# Reading mutations in a nanobody against a DUF4183 domain

The target is a DUF4183 domain-containing protein from Paenibacillaceae: MIIPTVQRYFYITDSDIQGPQVIPATEFTGDGGGPISEFTNLGQNSYSNLYINGILQEGSIYNVSLNALTINPNGSTIFAGEPIILEIVQFSAQVFP

The starting binder is a nanobody (VHH): EVQLQASGGGLVQPGGSLRLSCAASGILSSANSTSWYRQAPGKQREVVATIWKSGRTAYQDSVEGRFTISRDMAKNTVYLQMNSLKPEDTAVYFCNAVKANYEVLDYWGQGTQVTVSS

Structure prediction before any mutation:
């Protein structure tokens, strides 16, 4: 049986983002509003979705590492106050006899 | 060279209070966030509170309502006020600052021991 787990990470920038930006994981909060130190469910059996102001972004504008989200809006502007949501889905296998 | 220095730990009875200080001169005005972490013996280090450049804060569920992170920009100091302390709060407490430009830079201080026991 393949079991998905989902973690969401929330961030709101204080200033406009127009070019490449590195956003530490520590800038995000988790689903419960608590602080985080890393994107802990990132791994080989995972994928991510990035939402900016509720709009799903193409994968080419960002990269996720354990301690950072790197975004390049590629000619667009992310305005201050727009919510940025990183969703990471991780799959695990559960085997029953 | 930027150095963080945590202080204010000690031995306290359950229900007591302590205030931790983190001297963060040279980093506090430019850091994206400052956080308090703790590590109990045999356990992984965990983040308990964060204050961001904006002044917004967040707390781990187990300490919310009891701990308060704050800062004094004039003194370049971050504080952790710990009230209603419990034995499970016993740990070494560390302060951390994070700065990002083209890469993420972490700055850590030496820890301070907090022991909660009767």

Numbering runs sequentially along each chain, not by an antibody scheme. All structures and binding effects here are computed, not measured, and may be mistaken.

The target site spans strand residues Y11, I12, T13, V22, P24 and A68, helical T26 and E27, and loop residues D14, T29, G32 to S37 and N67. Initially, the binder's CDR2 meets T26, E27, T29 and P35, its CDR3 meets P24 and T26, and its framework lies against P35, I36 and S37.

## Trial 1: S33R

Binder S33, in CDR1, grazes target T26 and E27. With S33R, predicted affinity falls sharply. The variant has no reliably modelled binding position. Arginine might seem a good partner for acidic E27, but there is probably too little room for it.

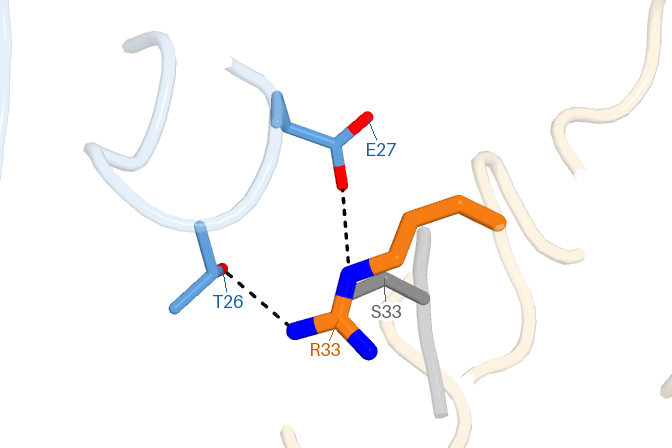
S33R beside target T26 and E27, with the old side chain gray, the new one orange and target residues blue. The close-ups each come from a single predicted structure, whose polar contacts are dashed; the description keeps to bonds found in a majority of the models.

## Trial 2: W52R + K99V

In CDR2, W52 hydrogen-bonds to the backbone of target T26 and rests against E27 and T29. K99, in CDR3, has no lasting contact. The model suggests that W52R + K99V leaves affinity higher than before, making this the best design so far.

R52 keeps only the contact with target E27, and V99 makes none. In CDR1, however, N32 now meets target P24 and hydrogen-bonds to E27, while S33 hydrogen-bonds to T26. Removing the bulky tryptophan may let CDR1 settle closer, though neither mutation is tested alone.

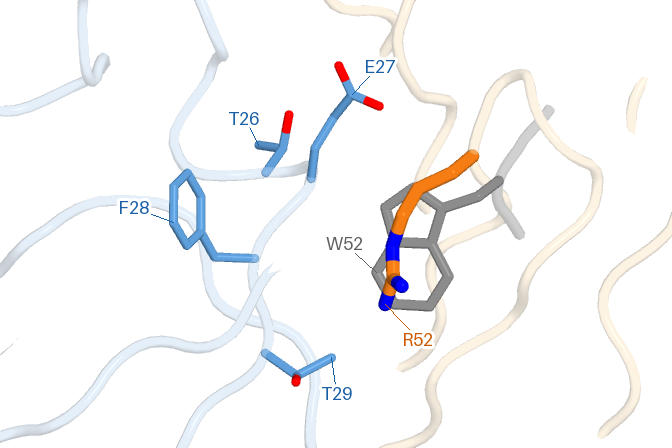
W52R with target T26, E27, F28 and T29.

## Trial 3: R56M + V104Y

R56, in CDR2, brushes target I12, and V104, in CDR3, leans on target N67. Once R56M + V104Y is made, the binder is expected to grip more loosely than the best design so far.

M56 has no stable contact. Y104 reaches target P24 as well as N67, but binder V98 loses T26. The large ring may displace CDR3, or the lost positive charge may matter.

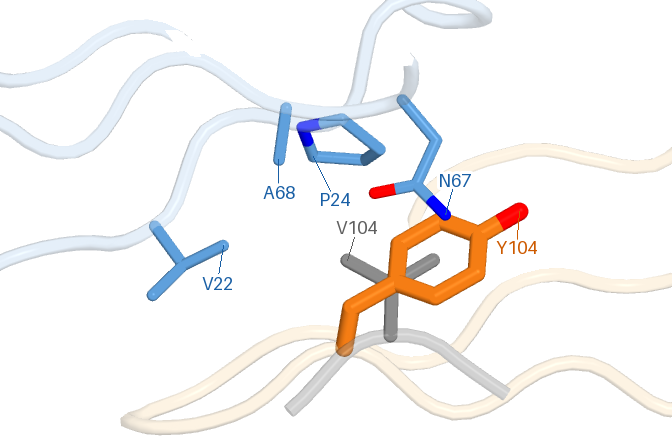
V104Y with target V22, P24, N67 and A68.

## Trial 4: S54N

S54, in CDR2, sits against target D14. Variant S54N behaves in the model like the best design so far and is not kept. Asparagine adds a hydrogen bond to D14, which may only repay the cost of taking both groups away from water.

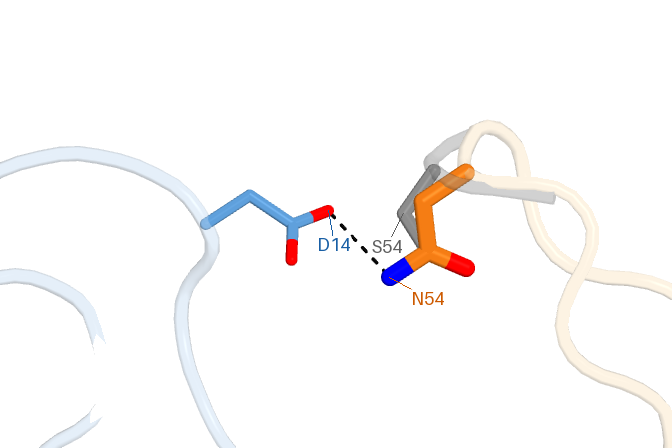
S54N beside target D14.

## Trial 5: N101T

N101, in CDR3, only skims target V22. The short version for N101T: likely better binding, and it joins the best design so far. Threonine touches V22 just as lightly, so contacts do not explain the gain. Its branched side chain might steady the loop.

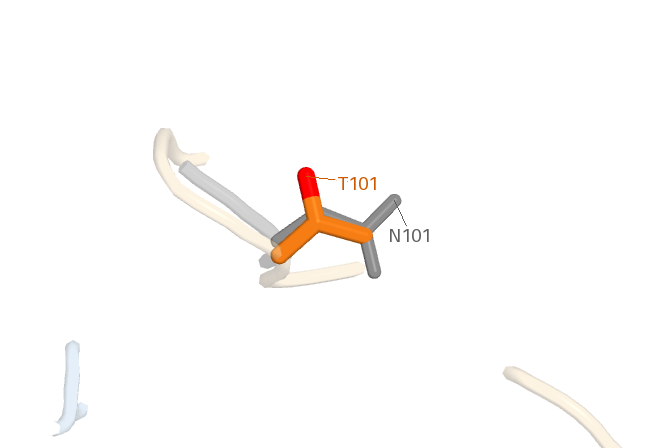
N101T, with no target residue near enough to draw.

## Trial 6: T50V + R56H

In CDR2, T50 lightly touches target T26 and P35, and R56 now forms a salt bridge with target D14. For T50V + R56H, the predicted verdict is unfavorable.

V50 presses against P35, but the shorter, mostly neutral H56 loses the salt bridge. Binder R52, which by now reaches target Y11, I12 and D14, trades those contacts for hydrogen bonds to the backbone of T26, E27 and F28. Losing both links to D14 plausibly outweighs these additions.

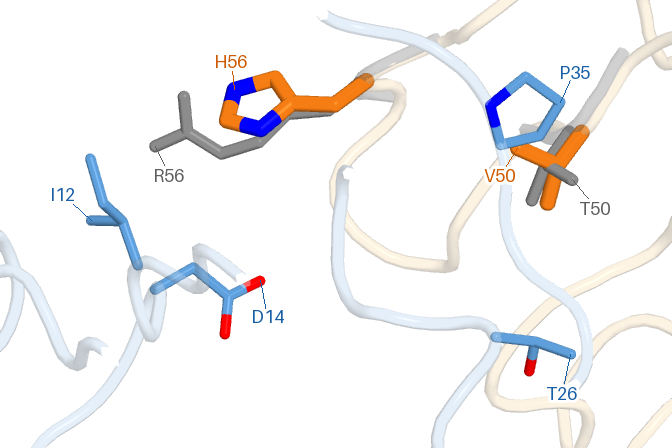
T50V + R56H with target I12, D14, T26 and P35.

## Trial 7: S33T

Binder S33 now hydrogen-bonds to target T26. Through S33T, predicted affinity rises, and the mutation is carried forward. T33 keeps the hydrogen bond and also nestles against T26 and E27. Threonine retains the hydroxyl and adds just a methyl group, which seems to fill a space too small for arginine.

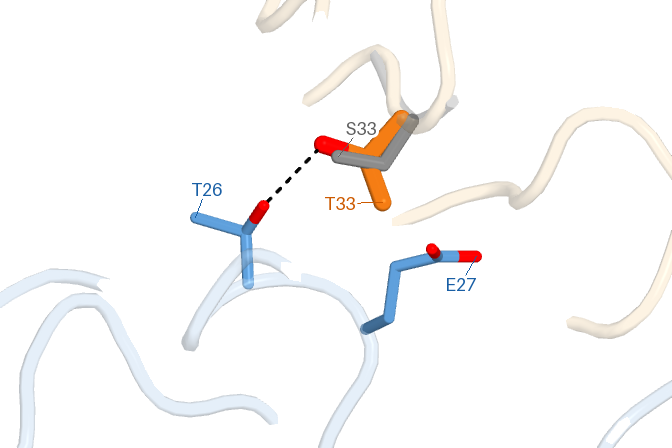
S33T beside target T26 and E27.

## Trial 8: A100S

A100, in CDR3, rests on target P24. The model suggests that A100S leaves affinity where it was, so alanine stays. Serine keeps the P24 contact and hydrogen-bonds to the backbone of target V22, perhaps merely replacing a bond to water.

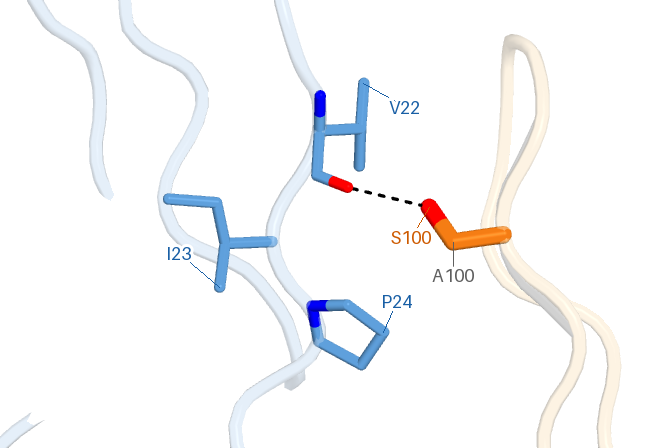
A100S with target V22, I23 and P24.

## Trial 9: A100S + E103S

A100 again starts against target P24, while E103, also in CDR3, has no lasting contact. With A100S + E103S, the binder should grip about as tightly as the best design so far, by prediction, and neither mutation is kept. S100 again bonds to the target V22 backbone and S103 stays free, suggesting that the charge at 103 matters little.

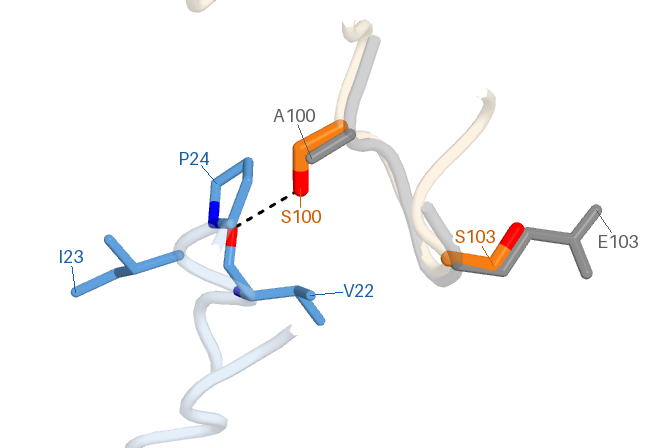
A100S + E103S with target V22, I23 and P24.

## Trial 10: D106E

D106, in CDR3, does not engage the target. Variant D106E is modelled as an equivalent binder and is set aside. E106 keeps the same charge and makes no contact either. Binder R56 settles against target I12, with no evident benefit.

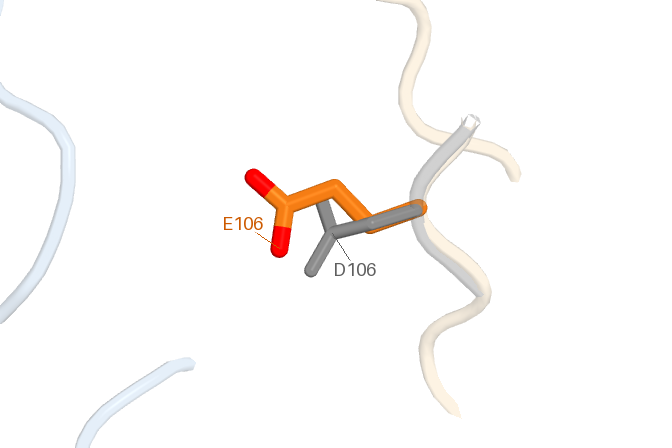
D106E, with no target residue close enough to show.

## Trial 11: Y102E

Y102, in CDR3, grazes target V22. The short version for Y102E: likely no change, so tyrosine remains. Glutamate grazes V22 too. Tolerance of so different a side chain suggests that this position sits at the rim of the interface.

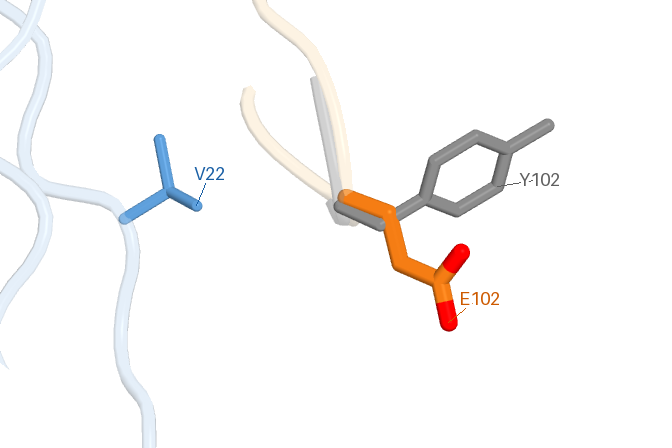
Y102E near target V22.

## Trial 12: S54N

In the best design so far, S54 both touches target D14 and hydrogen-bonds to it. For S54N in this setting, the computed verdict is neutral, and serine stays. N54 makes the same contacts, while binder R56 loses its salt bridge to D14. That bridge may therefore be dispensable when other links to D14 remain.

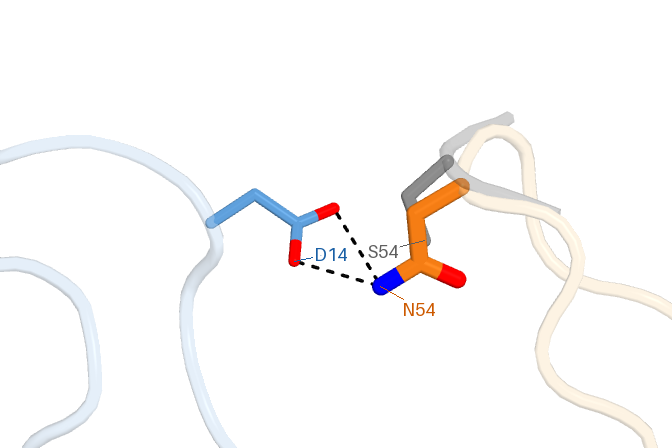
S54N next to target D14.

## Trial 13: Y102T

Y102 still has only its faint contact with target V22. Under Y102T, predicted affinity holds steady, and the mutation is not adopted. Threonine brushes V22 as tyrosine and glutamate do, again suggesting that the aromatic ring contributes little.

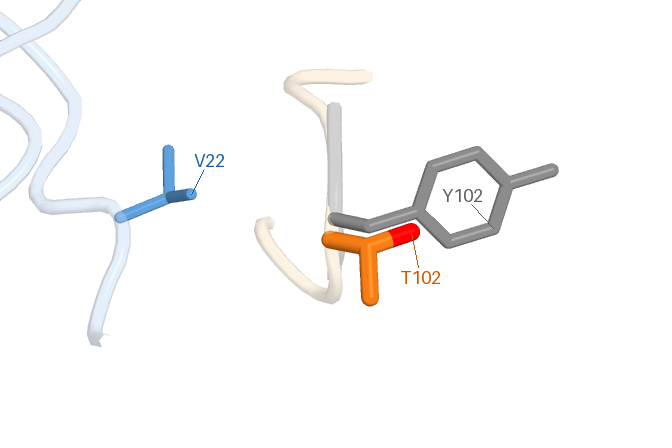
Y102T near target V22.

## Trial 14: T33K + R52L

T33 fits against target T26 and E27, hydrogen-bonding to T26. R52 lies against target Y11, hydrogen-bonds to it and to the I12 backbone, and forms salt bridges with D14 and E27. The model suggests that T33K + R52L leaves affinity far lower than before.

No dependable binding arrangement emerges. Lysine probably crowds position 33, and leucine cannot supply arginine's polar bonds. Either could be responsible.

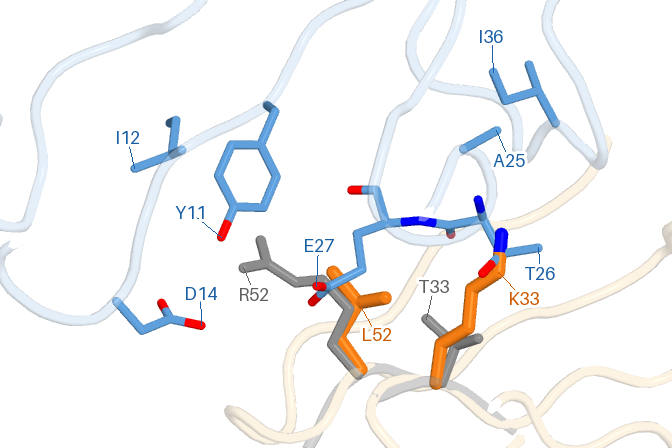
T33K + R52L laid onto the earlier design's pose, with target Y11, I12, D14, T26 and E27.

## Trial 15: T50L

Binder T50 makes only glancing contact with target T26 and P35. Once T50L is made, the binder is predicted to grip far more loosely than the best design so far.

L50 sits more firmly against both residues, but binder R52 loses its packing against Y11, its I12 backbone bond and its D14 salt bridge, gaining a bond to the E27 backbone. The same losses accompany valine in trial 6, so threonine's hydroxyl, as well as its modest size, may help keep R52 in place.

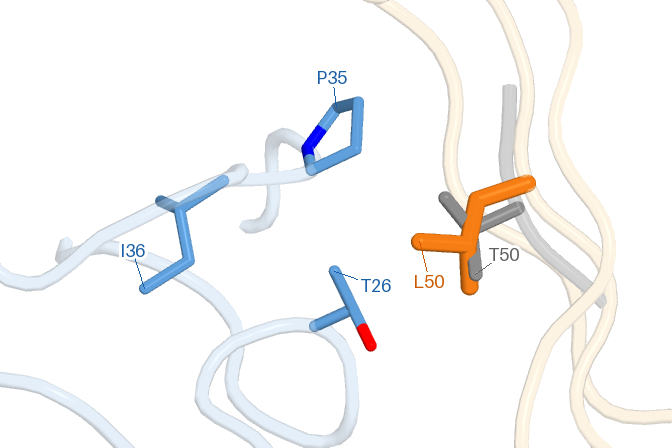
T50L with target T26, P35 and I36.

## Trial 16: N32H + T33Y

In CDR1, N32 touches target P24 and E27 and hydrogen-bonds to E27, while T33 holds T26 and E27. Variant N32H + T33Y is modelled as a severely compromised binder and cannot be placed on the target with confidence. Two rings probably overfill this close-fitting patch, though their effects cannot be separated.

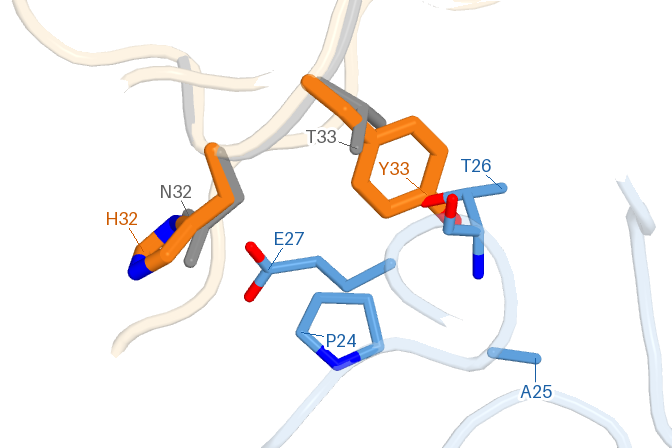
N32H + T33Y laid onto the earlier design's pose, with target P24, A25, T26 and E27.

## Trial 17: K53R + Y102E

K53, in CDR2, has no steady partner on the target, and Y102 skims target V22. The short version for K53R + Y102E: likely no change, and neither is kept. R53 stays free, E102 skims V22, and binder R56 gains contact with target I12. Both mutated positions appear peripheral.

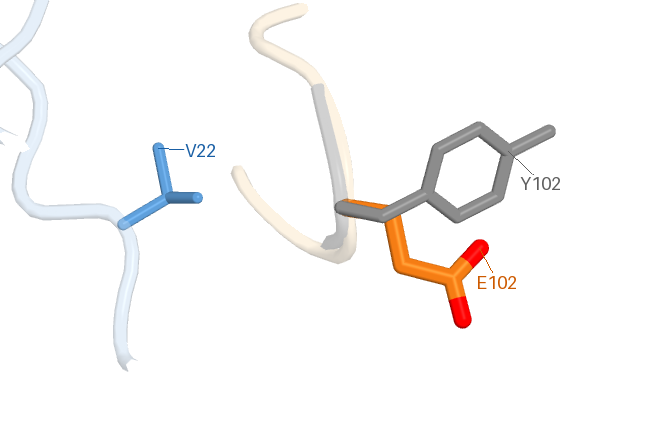
Y102E beside target V22.

## Trial 18: L28I

L28, in CDR1, makes no sustained contact with the target. For L28I, the predicted verdict is neutral, so leucine stays. The similarly hydrophobic I28 makes no contact either, and binder R56 again meets target I12 without apparent benefit.

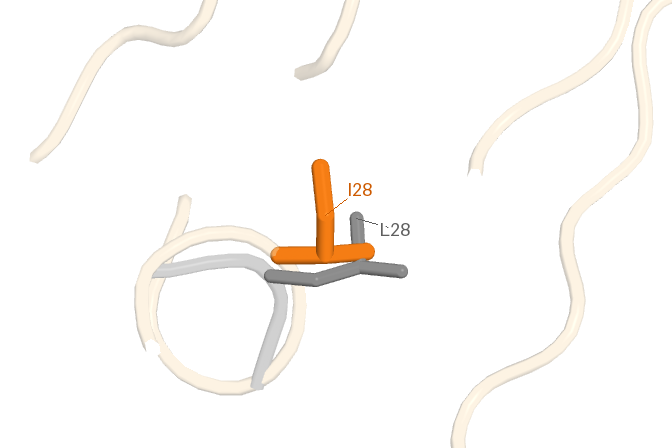
L28I, with no target residue within drawing range.

## What this target wants from a binder

The best design overall carries S33T + W52R + K99V + N101T and is predicted to bind far better than the start, with a confidently modelled interface: EVQLQASGGGLVQPGGSLRLSCAASGILSSANTTSWYRQAPGKQREVVATIRKSGRTAYQDSVEGRFTISRDMAKNTVYLQMNSLKPEDTAVYFCNAVVATYEVLDYWGQGTQVTVSS

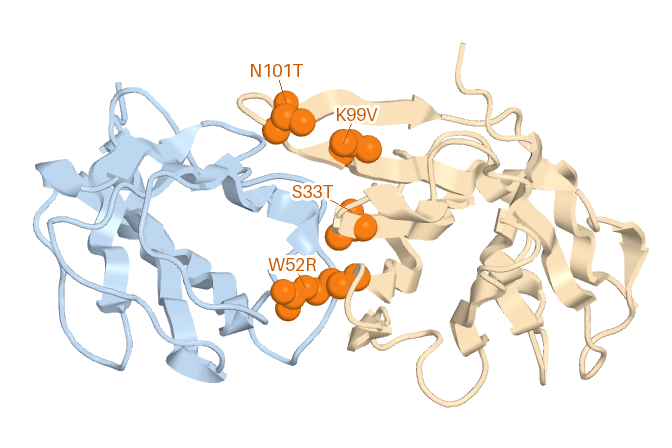
The final complex, with the target pale blue, the binder pale orange and side chains that differ from the start as orange spheres.

The predictions favor compact polar side chains in CDR1: asparagine at 32 to bond with target E27, and threonine at 33 to bond with and fit against T26. In CDR2, they favor arginine at 52, bridging target D14 and E27 and reaching Y11 and I12, with threonine nearby at 50. Serine or asparagine at 54 and arginine at 56 also meet D14.

Mostly nonpolar contacts complete the interface. Binder V98, A100 and V104 cover target P24, while Y37, V47 and A58 lie along target P35 to S37. Threonine is favored at 101 for reasons the contacts leave unclear, and positions 28, 53, 102, 103 and 106 tolerate the substitutions tried.

The predictions argue against long or bulky side chains at 33, nonpolar replacements at 50 and changes that pull R52 away from target D14. An added hydrogen bond or closer packing does not by itself promise better predicted binding, especially when it disturbs a neighbor's contacts.